Side-chain replacements in a minibinder against a Paenibacillus CPCC protein

The starting design is a 63-residue minibinder that rests its second and third helices against the target, a cysteine-rich CPCC domain-containing protein from Paenibacillus.

Target sequence: MKHYCPVCGFPDLDEKPYIKNSEAGSFDICPCCAFHFGYNPKHTIPEYRFSWIKNGAEWLSEEDKPNDWRLEMQLKNLGITLE

Starting binder sequence: SLEALKKIVREAAEELEKDPKNRRSARRFLLAIDKAETIEEAESYLASIEILLERVEEEKRNQ

Folding the sequences together gives this model.
């Protein structure tokens, strides 16, 4: 079962990042945006996403980055369109 | 010291990496700890790794 990162739209998380009706996270890290689920209390998800994009949308794990990766296409997984 | 804590985190992540179900997550922690700049970050990674290691041990007892 594949799960989406709610920050950057990465489509292949191994576990659901947050349990339904709970603030408990998976304790995992997104290989793309590096968000640490359950341990990022200082930033809202939109704030972290904005910062990540502003800093160049770099991947934590370059080995996991698809060859034809495009930021705008990944953000569409979240229903987000860049202007 | 941040560097001493990072060594502890890396060792814990390497232990987690031995479990096939957590291998990918462990590798992400190894990448993340190399970039950590604060004690708070490193402590958060260690806390997560320790929880995941406990889950691995619990699952072994239930098999």
């Amino acid at each position: 079962m594949k799960h989406y990162c709610p920050v950057c739209g990465f489509p292949d998380l191994d576990e659901k990042p947050y349990i339904k009706n709970s603030e408990a996270g998976s304790f995992d890290i997104c290989p793309c945006c590096a968000f640490h689920f359950g341990y990022n209390p200082k930033h809202t998800i939109p704030e972290y996403r904005f910062s990540w994009i502003k800093n160049g949308a770099e991947w934590l794990s370059e080995e996991d980055k698809p060859n034809d990766w495009r930021l705008e296409m990944q953000l569409k997984n979240l229903g987000i369109t860049l202007e | 010291s941040l560097e001493a804590l990072k060594k502890i985190v890396r060792e814990a992540a390497e232990e987690l990496e031995k479990d096939p179900k957590n291998r990918r997550s462990a590798r992400r922690f190894l990448l993340a700890i190399d970039k950590a700049e604060t004690i708070e970050e490193a402590e958060s990674y260690l806390a997560s790794i320790e929880i995941l290691l406990e889950r691995v041990e619990e699952e072994k007892r239930n098999q």

The binder's second helix reaches the target's acidic D14 and D28 and its nonpolar I29, P31 and L60. The third lies across the target's F27, I29, H36 and Y39. All structures and binding effects here are computed, and only experiments could confirm them.

Problem: Binder R55, on the third helix, leans against target F27. What does R55F do?

Solution: Computed binding is essentially unchanged, and R55 stays. The phenylalanine finds no lasting partner, which suggests that the original contact contributes little.

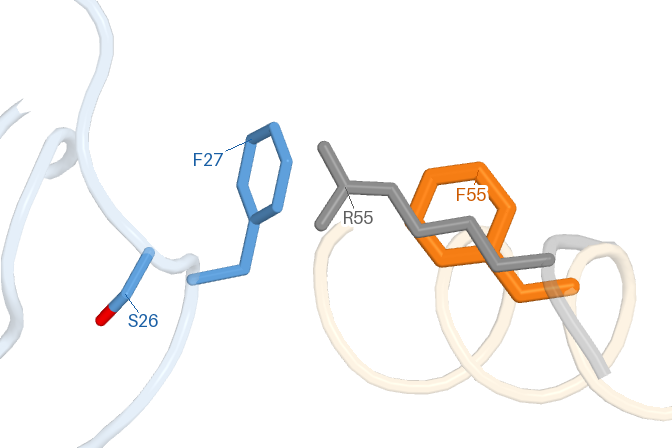
R55F near target S26 and F27, with the old side chain gray, the new one orange and target residues blue. Each close-up shows one of several predicted models, with close polar atoms joined by dashes; the description keeps to bonds found in a majority of the models.

Problem: Binder S48, on the third helix, touches target F27 and hydrogen-bonds to target H36. How does the S48I variant fare?

Solution: Predicted affinity falls sharply, so serine is kept. The model cannot place this variant on the target with confidence. Isoleucine lacks the hydroxyl, and its branched bulk probably crowds the site.

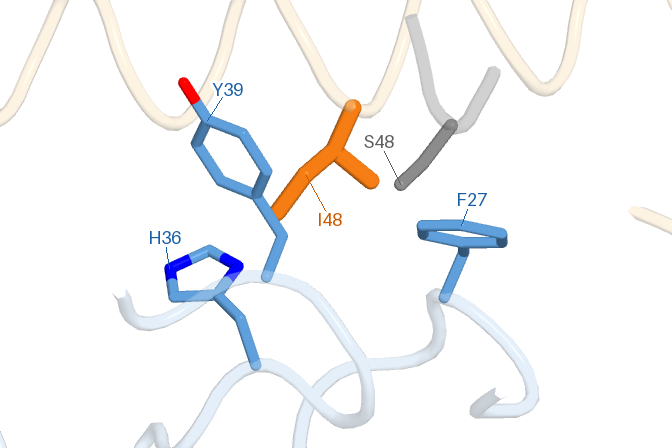
S48I with target F27, H36 and Y39.

Problem: Binder L52, also on the third helix, only grazes target S26 and F27. What follows from L52K?

Solution: Computed binding goes up, making this the best design so far. The lysine hydrogen-bonds to the S26 backbone, lies against F27 and D28, and forms a salt bridge with D28. Meanwhile binder R28 leaves target D28 and I29 and pairs with target D64. A positive charge appears to suit this acidic spot.

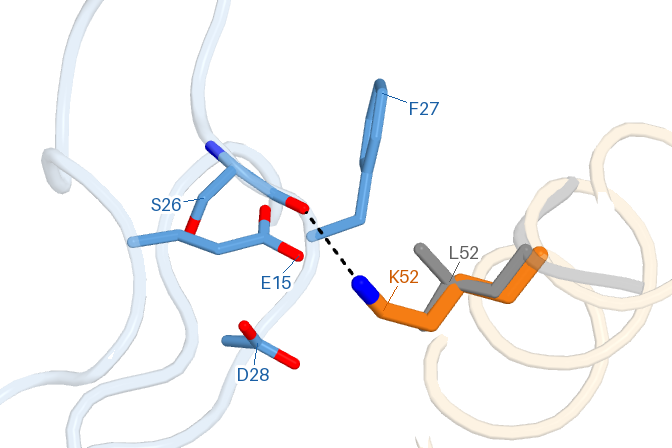
L52K with target E15, S26, F27 and D28.

Problem: Binder Y45, on the third helix, covers target I29 and H36. What is the effect of Y45K?

Solution: The variant is less likely to bind, by the model, and is set aside. Lysine still reaches I29 but not H36, and binder S44 loses its hydrogen bond to H36. New contacts elsewhere do not compensate, probably because a slender chain cannot substitute for the broad ring.

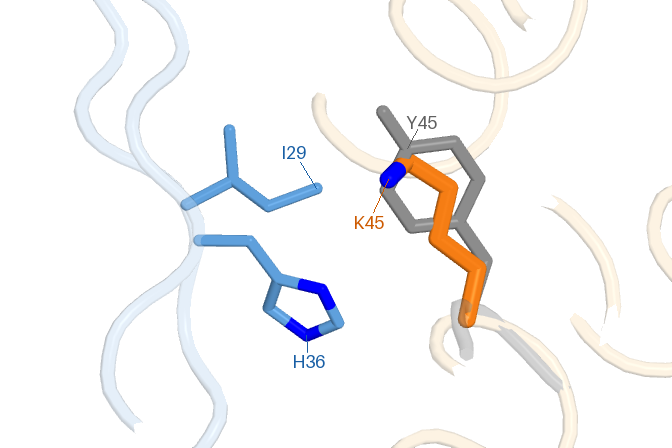
Y45K with target I29 and H36.

Problem: Binder K52 engages target S26, F27 and D28. How does K52R compare?

Solution: Predicted affinity holds level, and lysine remains. Arginine forms salt bridges with target E15 and D28 and hydrogen bonds to the backbone of S26 and F27, while binder R28 returns from D64 to D28 and I29. Either positive side chain seems sufficient.

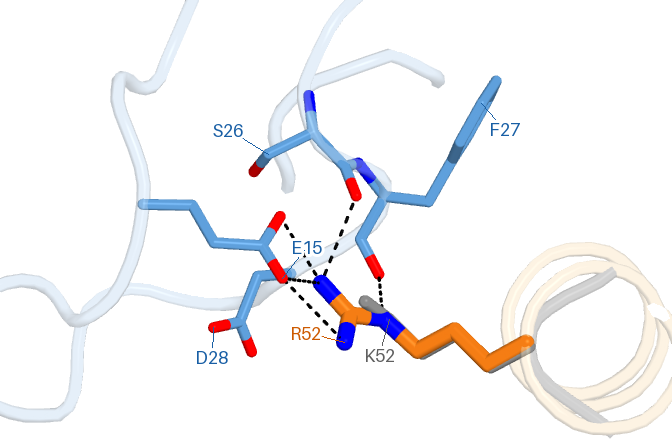
K52R with target E15, S26, F27 and D28.

Problem: Binder R24, on the second helix, forms a salt bridge with target D14. What happens with R24K?

Solution: There is little change in computed binding, so R24 stays. Lysine preserves the salt bridge, which may be what counts here, although it sits near the like-charged target K2.

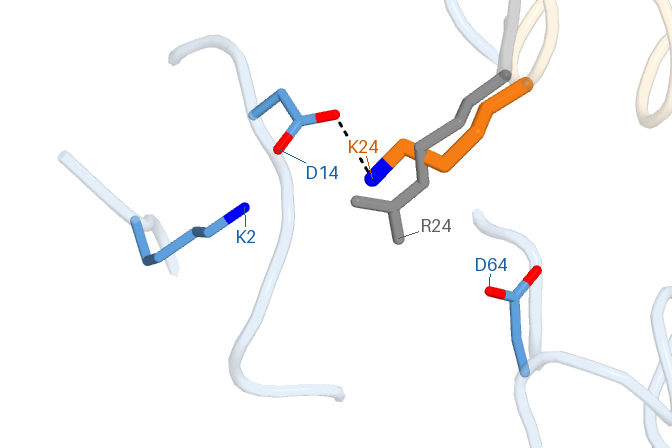
R24K with target K2, D14 and D64.

Problem: Binder K52 pairs with target D28, touches F27 and hydrogen-bonds to the S26 backbone. What does K52Q do?

Solution: Predicted affinity falls, and the replacement is dropped. Glutamine makes only a hydrogen bond to the F27 backbone, and binder R28 shifts from target D64 to D28. Since lysine and arginine both outperform leucine and glutamine, charge is the likely advantage.

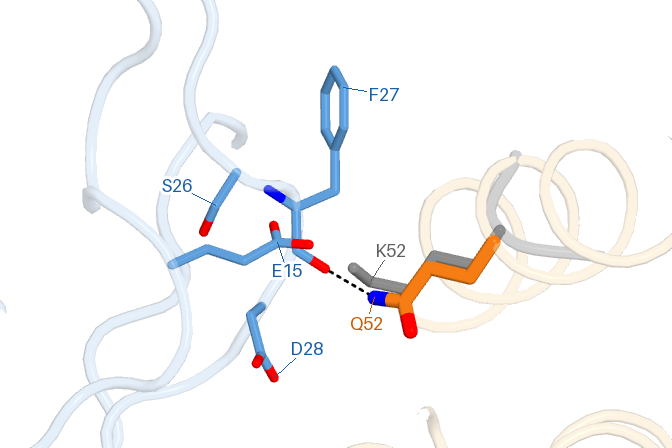
K52Q with target E15, S26, F27 and D28.

Problem: Binder R28, on the second helix, forms salt bridges with target D14 and D64 and touches P31. How does R28H fare?

Solution: By the model, this variant is more likely to bind, and it becomes the best design so far. Histidine gives up the salt bridges but stays against P31 and hydrogen-bonds to D64, while binder R24 gains a hydrogen bond to the target's D12 backbone. A compact polar ring may fit beside the proline better than a long, flexible chain.

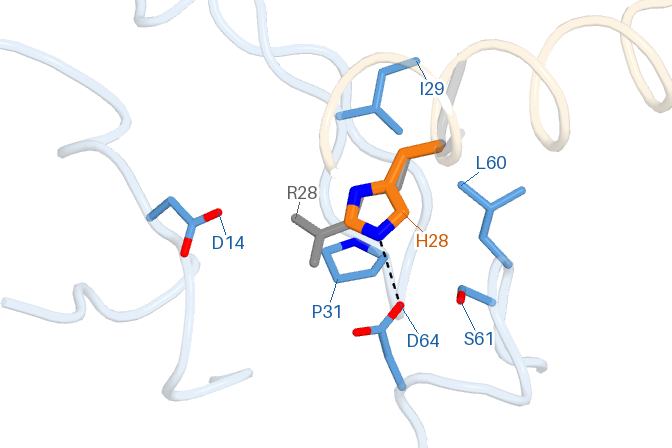
R28H with target D14, I29, P31, L60, S61 and D64.

Problem: Binder E40, on the third helix, has no persistent contact with the target. What comes of E40G?

Solution: Computed binding goes up, and G40 joins K52 and H28 in the best design so far. Glycine makes no lasting contact either, so the contacts leave this gain unexplained.

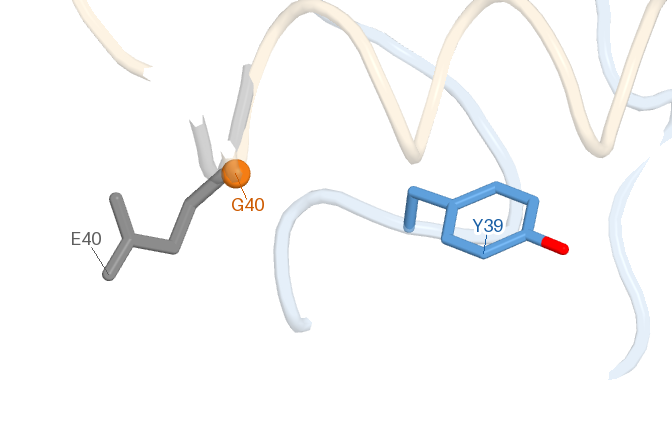
E40G with target Y39.

Problem: The ring of binder Y45 rests on target I29 and H36. What is the result of Y45V?

Solution: A large drop in predicted affinity keeps tyrosine in place. Valine touches H36 but loses I29, and new polar contacts from binder K52 and R55 do not make up for it. Lysine and valine each hold only one partner, suggesting that this position needs to span both.

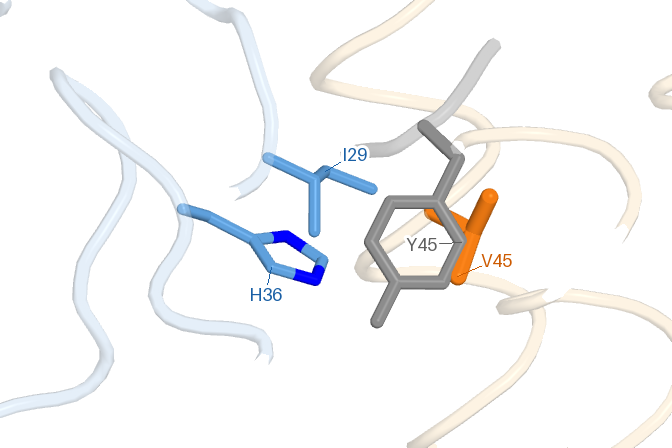
Y45V with target I29 and H36.

Problem: Binder A47, on the third helix, sits against target Y39. What does A47N do?

Solution: Computed binding hardly moves, and alanine is retained. Asparagine has no stable contact with the target, so the touch on Y39 from this position seems dispensable.

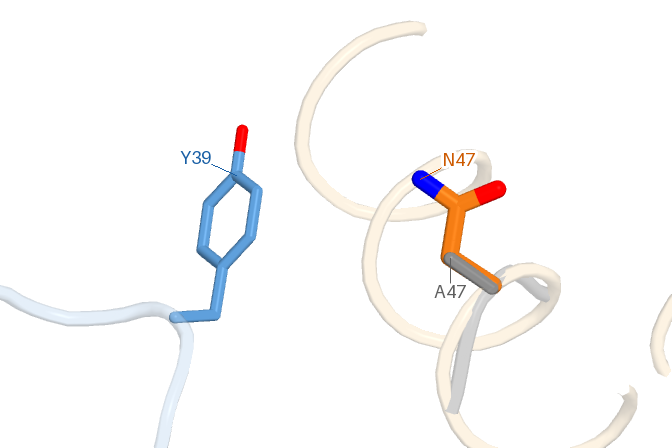
A47N with target Y39.

Problem: How does A47D fare at the same binder position, where alanine meets target Y39?

Solution: Predicted affinity is about the same, so A47 stays. Aspartate both touches Y39 and hydrogen-bonds to it, but the bond may merely repay the cost of shedding water.

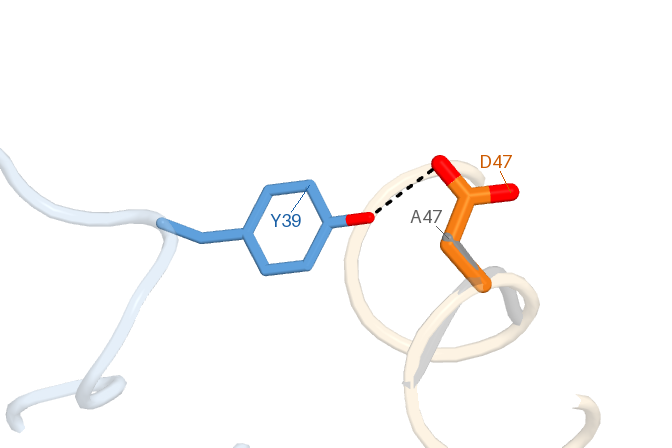
A47D with target Y39.

Problem: Binder L31, on the second helix, lies against target L60 and S61. What follows from L31K?

Solution: The variant is about as likely to bind, by the model, and is not adopted. Lysine keeps both contacts and adds a salt bridge with target E63, while binder R24 loses some packing against D14. Lysine's hydrocarbon stem probably stands in for leucine, and an exposed salt bridge often adds little.

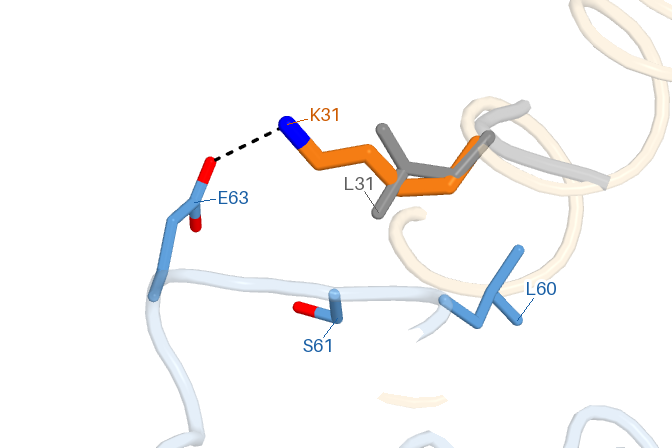
L31K with target L60, S61 and E63.

Problem: Binder F29, on the second helix, presses against target I29. What happens with F29L?

Solution: Computed binding goes down, so phenylalanine stays. Leucine still touches I29, but binder A32 shifts from target L60 to I29. The larger ring may fill the space better and hold the helix in register.

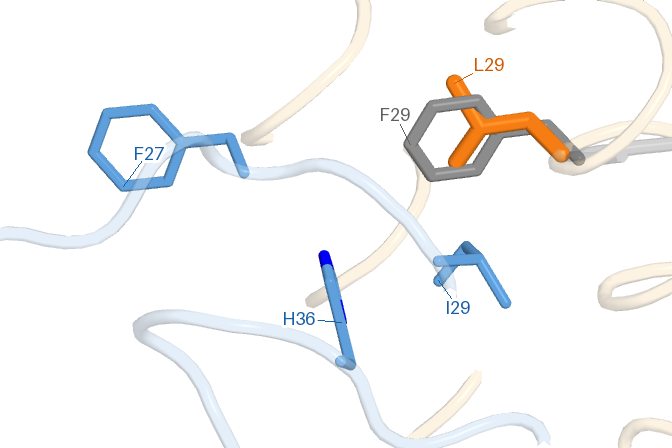
F29L with target F27, I29 and H36.

Problem: Binder S44, on the third helix, hydrogen-bonds to target H36 and touches Y39. What is the effect of S44A?

Solution: Predicted affinity falls, and serine is kept. Alanine retains the Y39 contact but has no hydroxyl to offer H36, so the missing hydrogen bond is the likely cause.

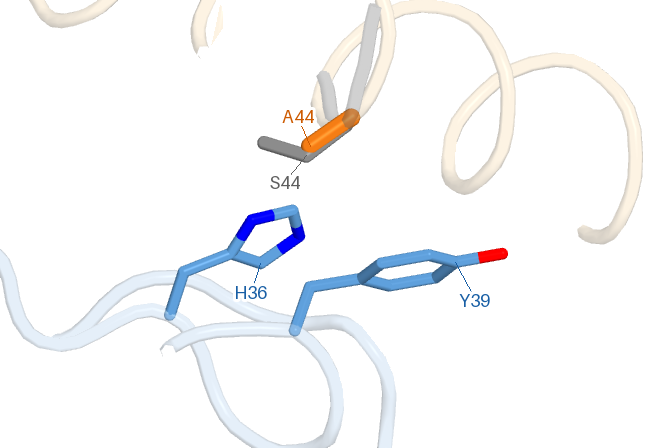
S44A with target H36 and Y39.

Problem: Binder A32, on the second helix, touches target L60. How does A32L fare?

Solution: Computed binding goes down steeply, and the variant is discarded. Leucine reaches both I29 and L60, but binder S44 loses its hydrogen bond to H36, Y45 loses I29, and R24 loses packing against D14. The added bulk probably wedges the surfaces apart.

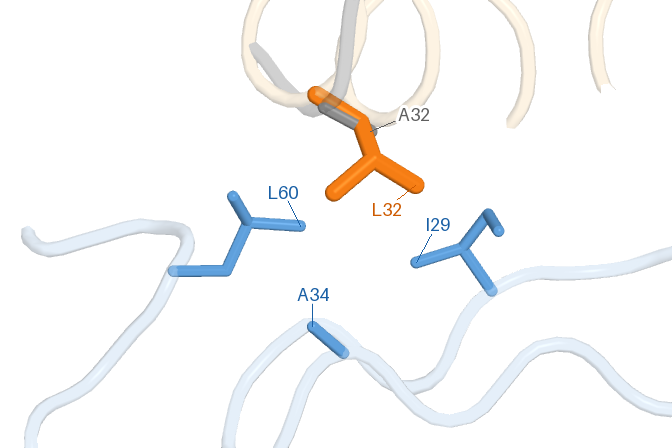
A32L with target I29, A34 and L60.

The best design overall carries L52K, R28H and E40G. Its predicted binding is far better than that of the starting design, and its interface is modelled with confidence.

Final binder sequence: SLEALKKIVREAAEELEKDPKNRRSARHFLLAIDKAETIGEAESYLASIEIKLERVEEEKRNQ

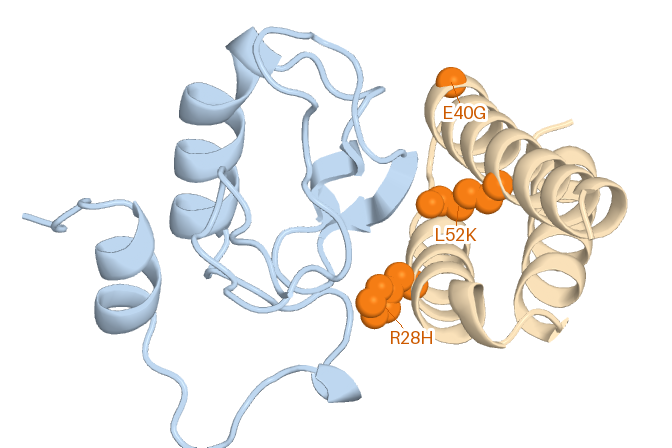
The final complex, with the target pale blue, the binder pale orange and the side chains that differ from the start as orange spheres.

For this target, the predictions favor aromatic rings at binder positions 29 and 45 against target I29, with Y45 also covering H36. They favor small serines at binder positions 44 and 48 that hydrogen-bond to H36, and a small alanine at 32 beside target L60. Around this core, they favor a positive side chain at 52 for target D28 and histidine at 28 for target P31 and D64. Either arginine or lysine serves at 24, opposite target D14. Glycine at 40 is preferred for reasons the contacts do not reveal, while positions 31, 47 and 55 tolerate the replacements tried. The changes to avoid, by the model, are adding bulk at 32 or 48, removing the ring at 29 or 45, losing the hydroxyl at 44 and neutralizing the charge at 52.